Engineer: The target is a rhodanese-related sulfurtransferase from Thioalkalivibrio.

Target sequence: MNPPILLLWCLLALTVATADADDDYRAPESIADTTRIDADDAWRLFREGVPFVDVRLAADYRAGRIPGAINLTIMRDADDPRNRFTREALLEVAGGRDRPVVLYCNEFDCWRTEAAIRRALEWGFDDLHYFPGGYPEWSRRNYPFE

Starting minibinder sequence: MSEEEAARRLYEEAARRLREETDRQERARAIAALIAERFRNGGDSPELERAREYLRRRFPRFRSYDPEMLGVIIVRRFGR

Predicted starting complex, target first:
């Protein structure tokens, strides 16, 4: 097995991860008025039927996602035609502002999860599960994906 | 009947029985519970085995889920 191929694969994986990342960005450990969760907490909520919202780009969602997650891509500019993360869309997924929902992205360097959480807080959602480890943490636990 | 159709029918039958439940999360949990009961009580049913084979193929890390998990996964795959 050739070590340079393994290093290249790791670099490609990091490059894909940084496609959704801000180089200076680090996800906060917690966000006030939300519940910070890890992948094991996410697994419990998944089993309970709590809706999952994937705020990544559509291409990432198509490549792999938590089963049944709804893709509501968040863009920095809400007027970007690719922005799918809206109050109405989140309300439709969650079924009410007082209903639980999980928001997730790629990893701790993905700005999209915090941005989505803060918009949802502004819209009056009060049972938000903040999952900053996202799809990669879920995948490392060998939980189902599609 | 394909393996995917078998799994989808489990969802559709359970969803039909629960169409009057208007809370989406409670409905999803109830549908998953009905499907889990089908797997717990179903014995050697060919339809249930086809559904299991679909889930094994569709979810590559799936090895052997208990009936509760099979119900949850089917709802996640076919529910909206």
């Amino acid at each position: 097995m050739n070590p340079p191929i393994l290093l290249l694969w790791c670099l490609l994986a990091l490059t894909v991860a940084t496609a959704d990342a801000d180089d200076d960005y680090r996800a906060p450990e917690s966000i006030a008025d939300t519940t910070r969760i890890d992948a094991d907490d996410a697994w419990r909520l998944f089993r309970e039927g709590v809706p999952f919202v994937d705020v990544r780009l559509a291409a990432d969602y198509r490549a792999g996602r938590i089963p049944g997650a709804i893709n509501l891509t968040i863009m920095r500019d809400a007027d970007d035609p690719r922005n799918r993360f809206t109050r109405e869309a989140l309300l439709e997924v969650a079924g009410g502002r007082d209903r639980p929902v999980v928001l997730y992205c790629n990893e701790f360097d993905c700005w999209r999860t915090e941005a989505a959480i803060r918009r949802a807080l502004e819209w009056g959602f009060d049972d938000l599960h903040y999952f900053p480890g996202g799809y990669p943490e879920w995948s490392r636990r060998n939980y189902p994906f599609e | 009947m394909s393996e995917e159709e078998a799994a989808r029918r489990l969802y559709e039958e359970a969803a039909r029985r629960l169409r009057e439940e208007t809370d989406r999360q409670e409905r999803a949990r109830a549908i998953a519970a009905l499907i889990a009961e089908r797997f717990r009580n179903g014995g050697d049913s060919p339809e249930l085995e086809r559904a299991r084979e679909y889930l094994r193929r569709r979810f590559p890390r799936f090895r052997s889920y208990d009936p509760e998990m099979l119900g949850v996964i089917i709802v996640r795959r076919f529910g909206r």

Analyst: All structures and changes in binding here are computed predictions, with no measurement to confirm them.

Engineer: The first trial makes two substitutions in the binder, p.Arg61Gln and p.Arg76Val. What do those arginines touch, and what happens?

Analyst: Arg61, in a binder loop, hydrogen-bonds to target Ser139 and Asn142 and rests against Phe145. Arg76, on binder helix 4, hydrogen-bonds to the backbone of target Phe46 and Val50 and lies against Phe46, Gly49 and Pro67. With both replaced, the design is less likely to bind, by the model, and no reliable bound arrangement emerges. Valine cannot make those side-chain hydrogen bonds, which may matter, but the two effects cannot be separated.

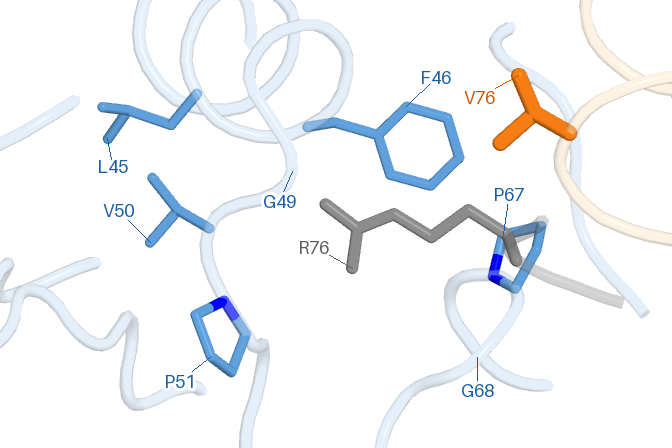
Binder p.Arg76Val is overlaid on the parent's pose near target Phe46, Val50 and Pro67, with the old side chain gray, the new one orange and target residues blue. Dashes in these pictures mark polar contacts in a single prediction; the discussion ignores those that don't recur across predictions.

Engineer: What about p.Arg61Gly alone?

Analyst: This removes the side chain that reaches target Ser139, Asn142 and Phe145. The modelled interface holds about level, and the parent sequence stays as it is. Glycine only grazes target residues 142 to 145. Binder Phe59 loses target Phe145, while binder Gln25 gains target Pro51. Arginine's contacts apparently bring little net benefit here.

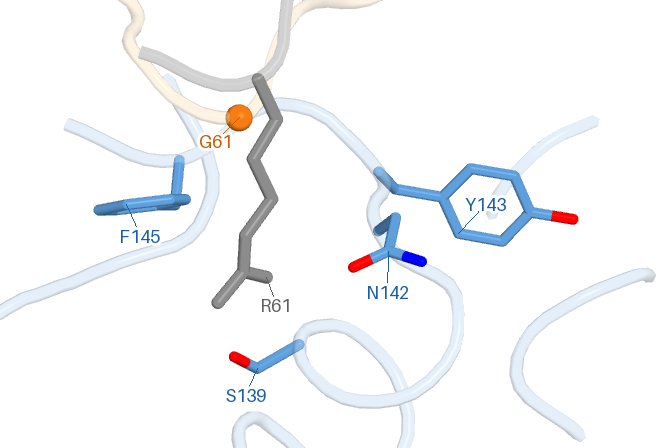
Binder p.Arg61Gly is shown with target Ser139, Asn142, Tyr143 and Phe145.

Engineer: How does p.Pro60Trp fare, one position along?

Analyst: This loop proline has no consistent contact with the target. By the model, the variant is about as likely to bind as the parent sequence, and it is not carried forward. Tryptophan finds no lasting partner either, so its large ring seems to go unused. Binder Gln25 gains contacts with target Pro51, Ala94 and Pro100, without evident benefit.

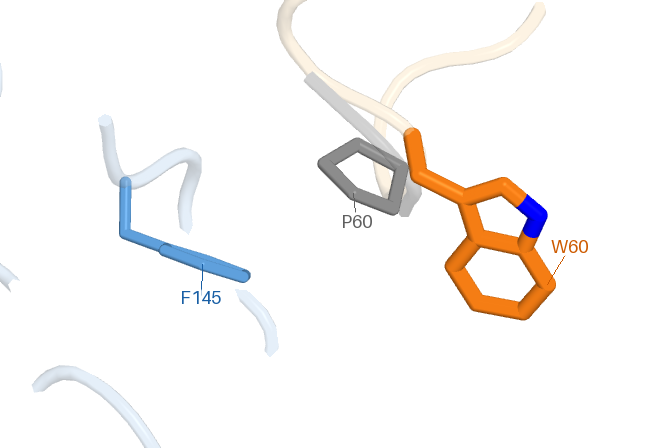
Binder p.Pro60Trp is shown with target Phe145.

Engineer: And p.Phe59Ile together with p.Tyr65Phe?

Analyst: Both are binder loop residues. Phe59 sits against target Pro67 and Phe145, whereas Tyr65 has no regular target partner. The modelled interface deteriorates, leaving the binder's placement uncertain. Branched isoleucine may be a poor replacement for a flat ring among those target rings, though the other substitution could contribute.

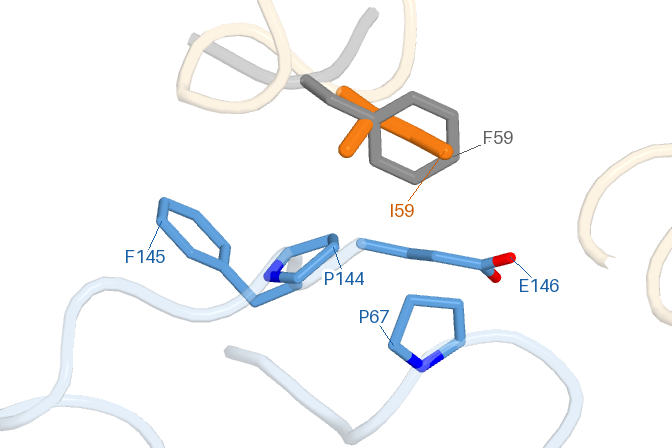
Binder p.Phe59Ile appears beside target Pro67, Pro144, Phe145 and Glu146.

Engineer: What does p.Arg24Tyr do?

Analyst: Arg24, on binder helix 2, donates a hydrogen bond to the backbone of target Glu92. The substitution makes binding less likely, by the model. There is no dependable complex to inspect, but a rigid tyrosine plausibly cannot reach the backbone oxygen as flexible arginine does. It also removes a positive charge near an acidic target residue.

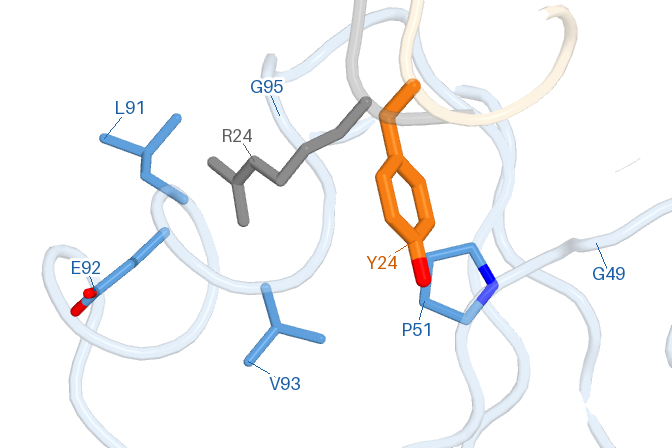
Binder p.Arg24Tyr is drawn with target Pro51, Glu92 and Val93.

Engineer: The next trial pairs p.Met69Gln with p.Arg76Met. What follows?

Analyst: Both lie on binder helix 4. Met69 leans on target Trp43 and Arg47, and binder Arg76 bonds to the target backbone at Phe46 and Val50. Together the substitutions cause the modelled interface to deteriorate, with no trustworthy placement. Glutamine puts a polar group in a hydrophobic contact, and methionine lacks arginine's hydrogen-bond donors. Either could be responsible.

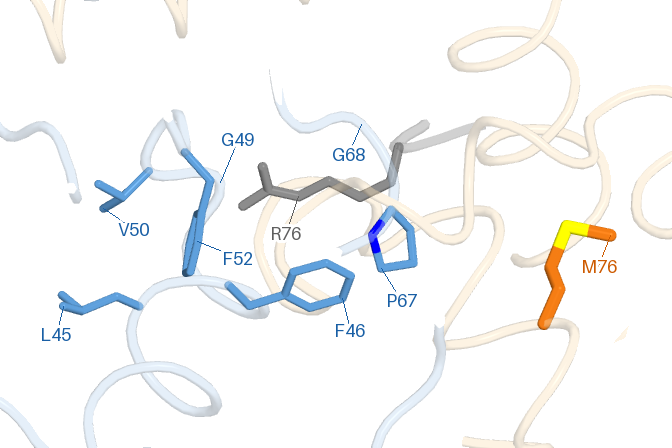
Binder p.Arg76Met is overlaid on the parent's pose beside target Phe46, Gly49, Val50 and Pro67.

Engineer: Back in the loop, what happens with p.Arg61Ile?

Analyst: The parent sequence still has arginine there, touching target Ser139, Asn142 and Phe145. With isoleucine, the model finds the design less likely to bind and cannot place it with confidence. Since glycine is tolerated, losing arginine is probably not the cause. A branched, nonpolar side chain may crowd the site or strain the loop.

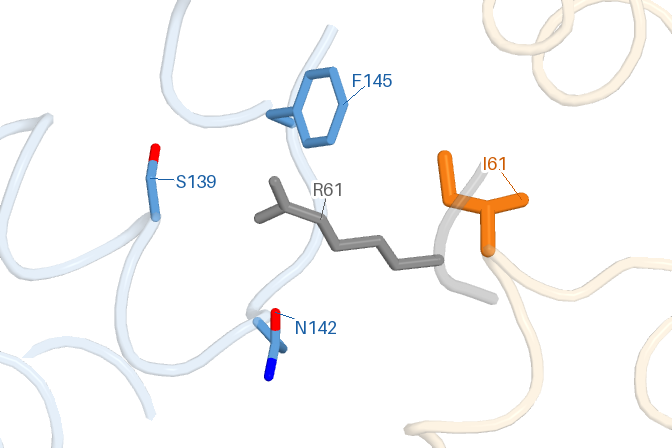
Binder p.Arg61Ile is shown near target Ser139, Asn142 and Phe145.

Engineer: And p.Arg61Asn?

Analyst: It replaces the same arginine beside target Ser139, Asn142 and Phe145. The modelled interface improves greatly, and this variant becomes the parent sequence. Asparagine hydrogen-bonds to the backbone of target Asn142 and Tyr143, suggesting that its short amide has a suitable reach for this loop. Binder Gln25 also gains contact with target Pro51 and hydrogen bonds to the Ala94 and Pro100 backbone. Those gains appear with p.Pro60Trp too, so the local bonds seem the better explanation.

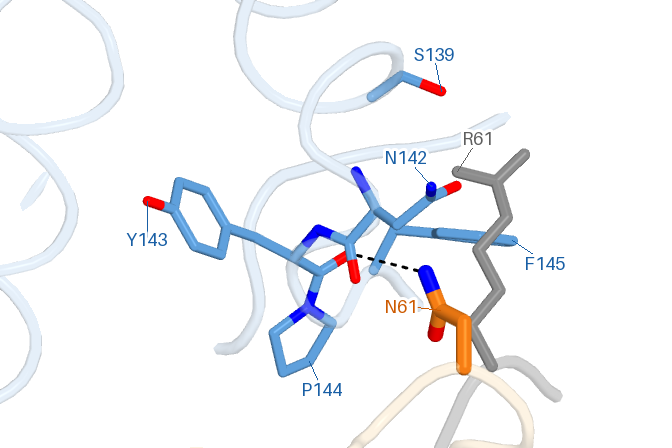
Binder p.Arg61Asn appears with target Asn142, Tyr143, Pro144 and Phe145.

Engineer: On that background, what is the effect of p.Glu68Tyr?

Analyst: Glu68, on binder helix 4, forms a salt bridge with target Arg47. The variant is far less likely to bind, by the model, and its bound position is unresolved. Neutral tyrosine cannot preserve the charge pair, which is the likely cost.

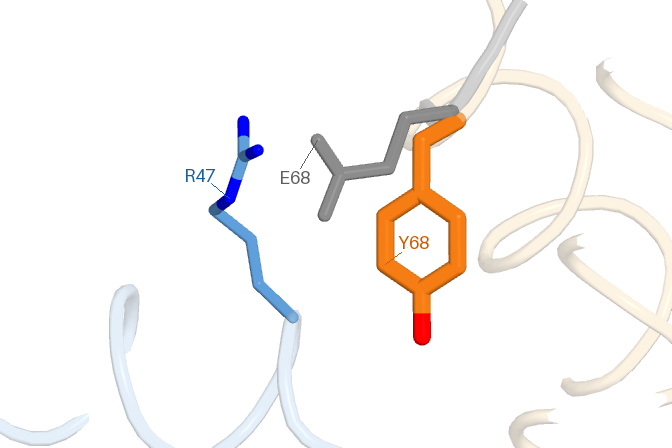
Binder p.Glu68Tyr is drawn beside target Arg47.

Engineer: What about its neighbour, with p.Met69Ile?

Analyst: The methionine spans target Trp43 and Arg47. Here the modelled interface deteriorates, so the parent sequence stands. Isoleucine keeps only Trp43. Binder Arg24 also stops resting against target Glu92, and binder Asn61 loses its bond to target Tyr143. In this background, the shorter, branched side chain may seat the helix differently.

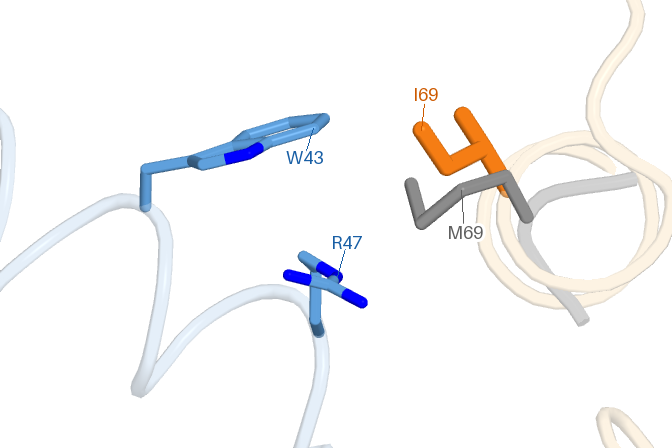
Binder p.Met69Ile is shown with target Trp43 and Arg47.

Engineer: How does p.Asn61Ser compare?

Analyst: The asparagine bonds to the target backbone at Asn142 and Tyr143. Binding becomes much less likely with serine, by the model. Serine touches target Phe145 but makes neither bond, and binder Arg24 and Gln25 each lose a contact, with target Glu92 and Ala94 respectively. Being small and polar seems insufficient, as the hydroxyl probably lacks the amide's reach and geometry.

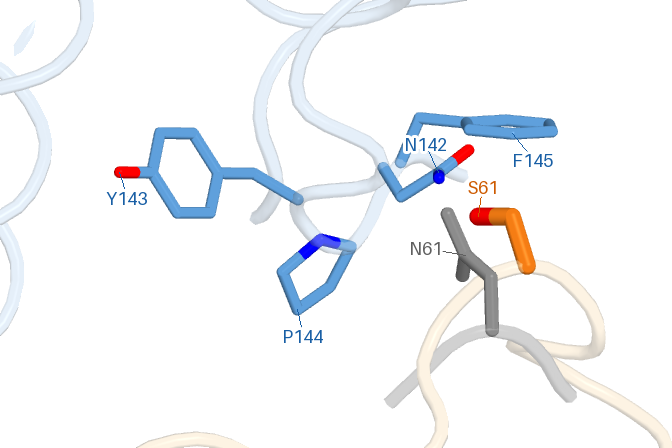
Binder p.Asn61Ser appears near target Asn142, Tyr143, Pro144 and Phe145.

Engineer: What comes of p.Phe59Met?

Analyst: In the current parent sequence, this ring nestles against target Pro67, Pro144 and Phe145. The modelled interface deteriorates sharply. Methionine retains only Pro67, suggesting that a flexible chain cannot cover the patch as a ring does. Among other shifts, binder Pro60 picks up target Phe145, but binder Arg24 loses a salt bridge to target Glu92 and binder Met69 loses target Arg47.

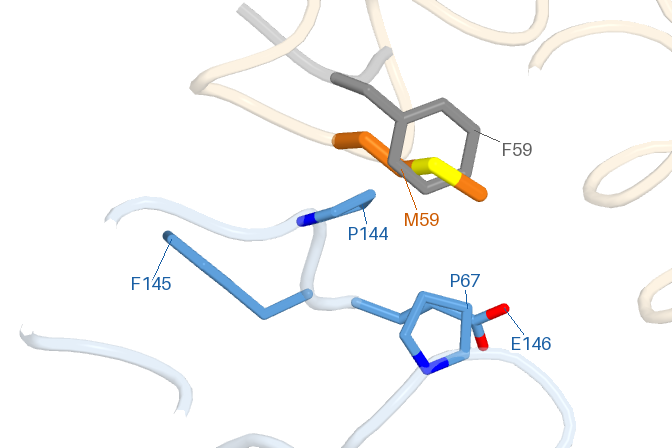
Binder p.Phe59Met is drawn with target Pro67, Pro144, Phe145 and Glu146.

Engineer: And p.Ile73Leu?

Analyst: Ile73, on binder helix 4, presses against target Phe46 and Pro144. With leucine the design is more likely to bind, by the model, and the substitution joins p.Arg61Asn in the parent sequence. Leucine touches the same two residues, so the contacts do not explain the gain. It may fit more comfortably, or its greater preference for helices may help.

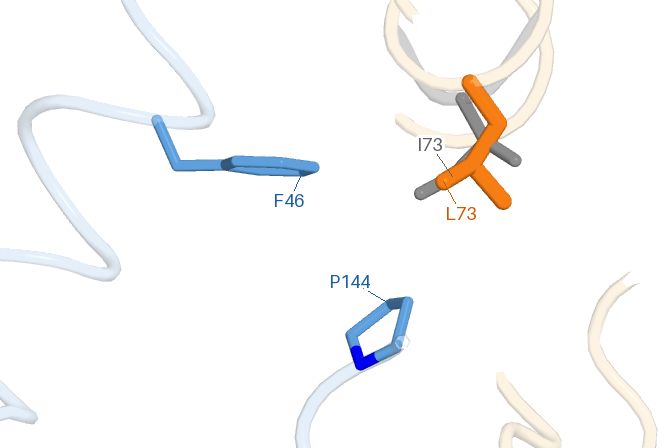
Binder p.Ile73Leu is shown beside target Phe46 and Pro144.

Engineer: What happens in the trial combining p.Phe59Tyr and p.Met69Ile?

Analyst: The phenylalanine covers target Pro67, Pro144 and Phe145, while the methionine meets target Trp43 and Arg47. The modelled interface improves, and both substitutions enter the parent sequence. Each new residue keeps those partners, although binder Arg58 loses its salt bridge with target Glu146. Tyrosine preserves the ring, and isoleucine now reaches target Arg47, which it missed in its earlier, unfavourable trial. Binder Leu73 is also new since then, so neither substitution can take sole credit.

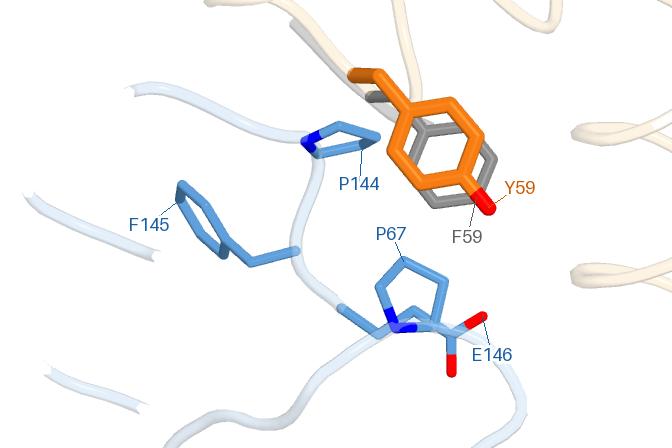
Binder p.Phe59Tyr appears with target Pro67, Pro144, Phe145 and Glu146.

Engineer: How does the design respond to p.Asp23Glu?

Analyst: Asp23, in a binder loop, makes a salt bridge with target Arg99. By the model, the variant is far less likely to bind, and no convincing complex forms. The charge is unchanged, so glutamate's extra methylene may misplace the carboxylate or disturb the loop leading into binder helix 2.

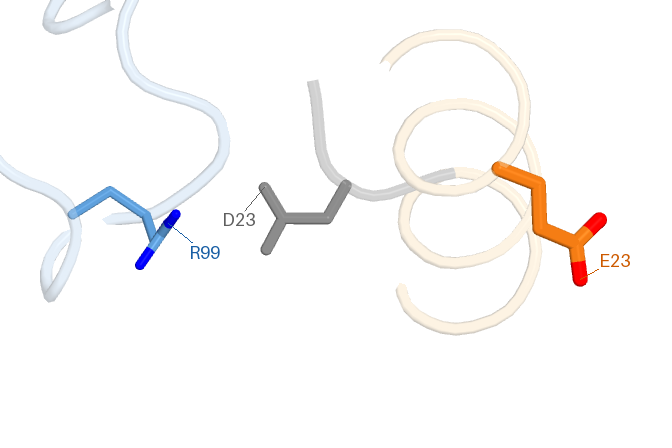
Binder p.Asp23Glu is overlaid on the parent's pose near target Arg99.

Engineer: What about p.Tyr59Thr?

Analyst: The tyrosine lies across target Pro67, Pro144 and Phe145. Replacing it makes the modelled interface deteriorate severely, so tyrosine stays. Threonine merely brushes target residues 144 to 146, probably because it is too small to fill the ring's space. Binder Arg24 and Gln25 trade several contacts for hydrogen bonds to the target backbone, and binder Arg58 regains its salt bridge with target Glu146, but these changes do not compensate.

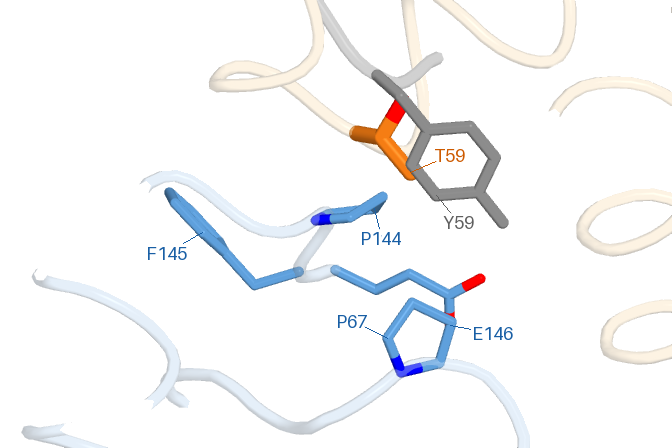
Binder p.Tyr59Thr is drawn near target Pro67, Pro144, Phe145 and Glu146.

Engineer: Which design ranks highest overall?

Analyst: The one carrying p.Phe59Tyr, p.Arg61Asn, p.Met69Ile and p.Ile73Leu. By the model, it is far more likely to bind than the starting design, and its interface is predicted with confidence.

Its sequence: MSEEEAARRLYEEAARRLREETDRQERARAIAALIAERFRNGGDSPELERAREYLRRRYPNFRSYDPEILGVLIVRRFGR

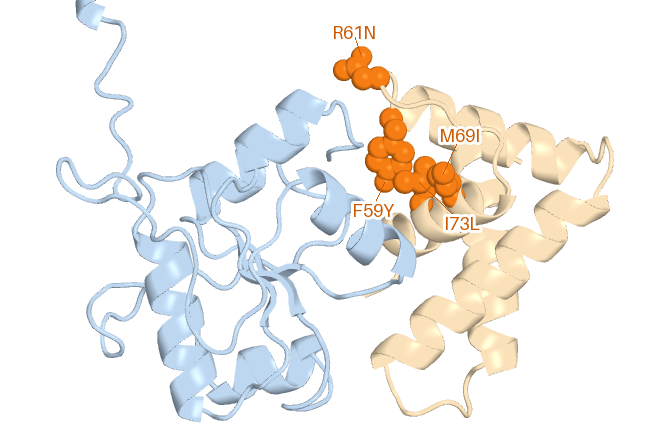
The whole complex shows the target in pale blue and the binder in pale orange, with side chains that differ from the start as orange spheres.

Engineer: What does this target want from a binder?

Analyst: The predictions favor close coverage of its aromatic and proline residues. That means an aromatic ring at binder position 59 against target Pro67, Pro144 and Phe145, and leucine at binder position 73 against target Phe46 and Pro144. Binder position 69 suits a hydrophobic side chain against target Trp43 and Arg47, with the choice of methionine or isoleucine apparently depending on context. Binder Phe62 and Val72 extend this surface but are never varied.

Around it, the predictions favor binder Asp23 opposite target Arg99 and binder Arg24 opposite target Glu92, with binder Gln25 and Arg76 bonding to the target backbone. Gln25 is untested, and Arg76 changes only in paired substitutions. Binder Asn61 and Glu68 are also preferred, although their earlier contacts are not evident in the final complex, leaving their exact roles uncertain.

In the binder, the predictions argue against giving up the ring at 59, placing isoleucine or serine at 61, exchanging the charges at 24 or 68 for tyrosine, and lengthening Asp23 to glutamate.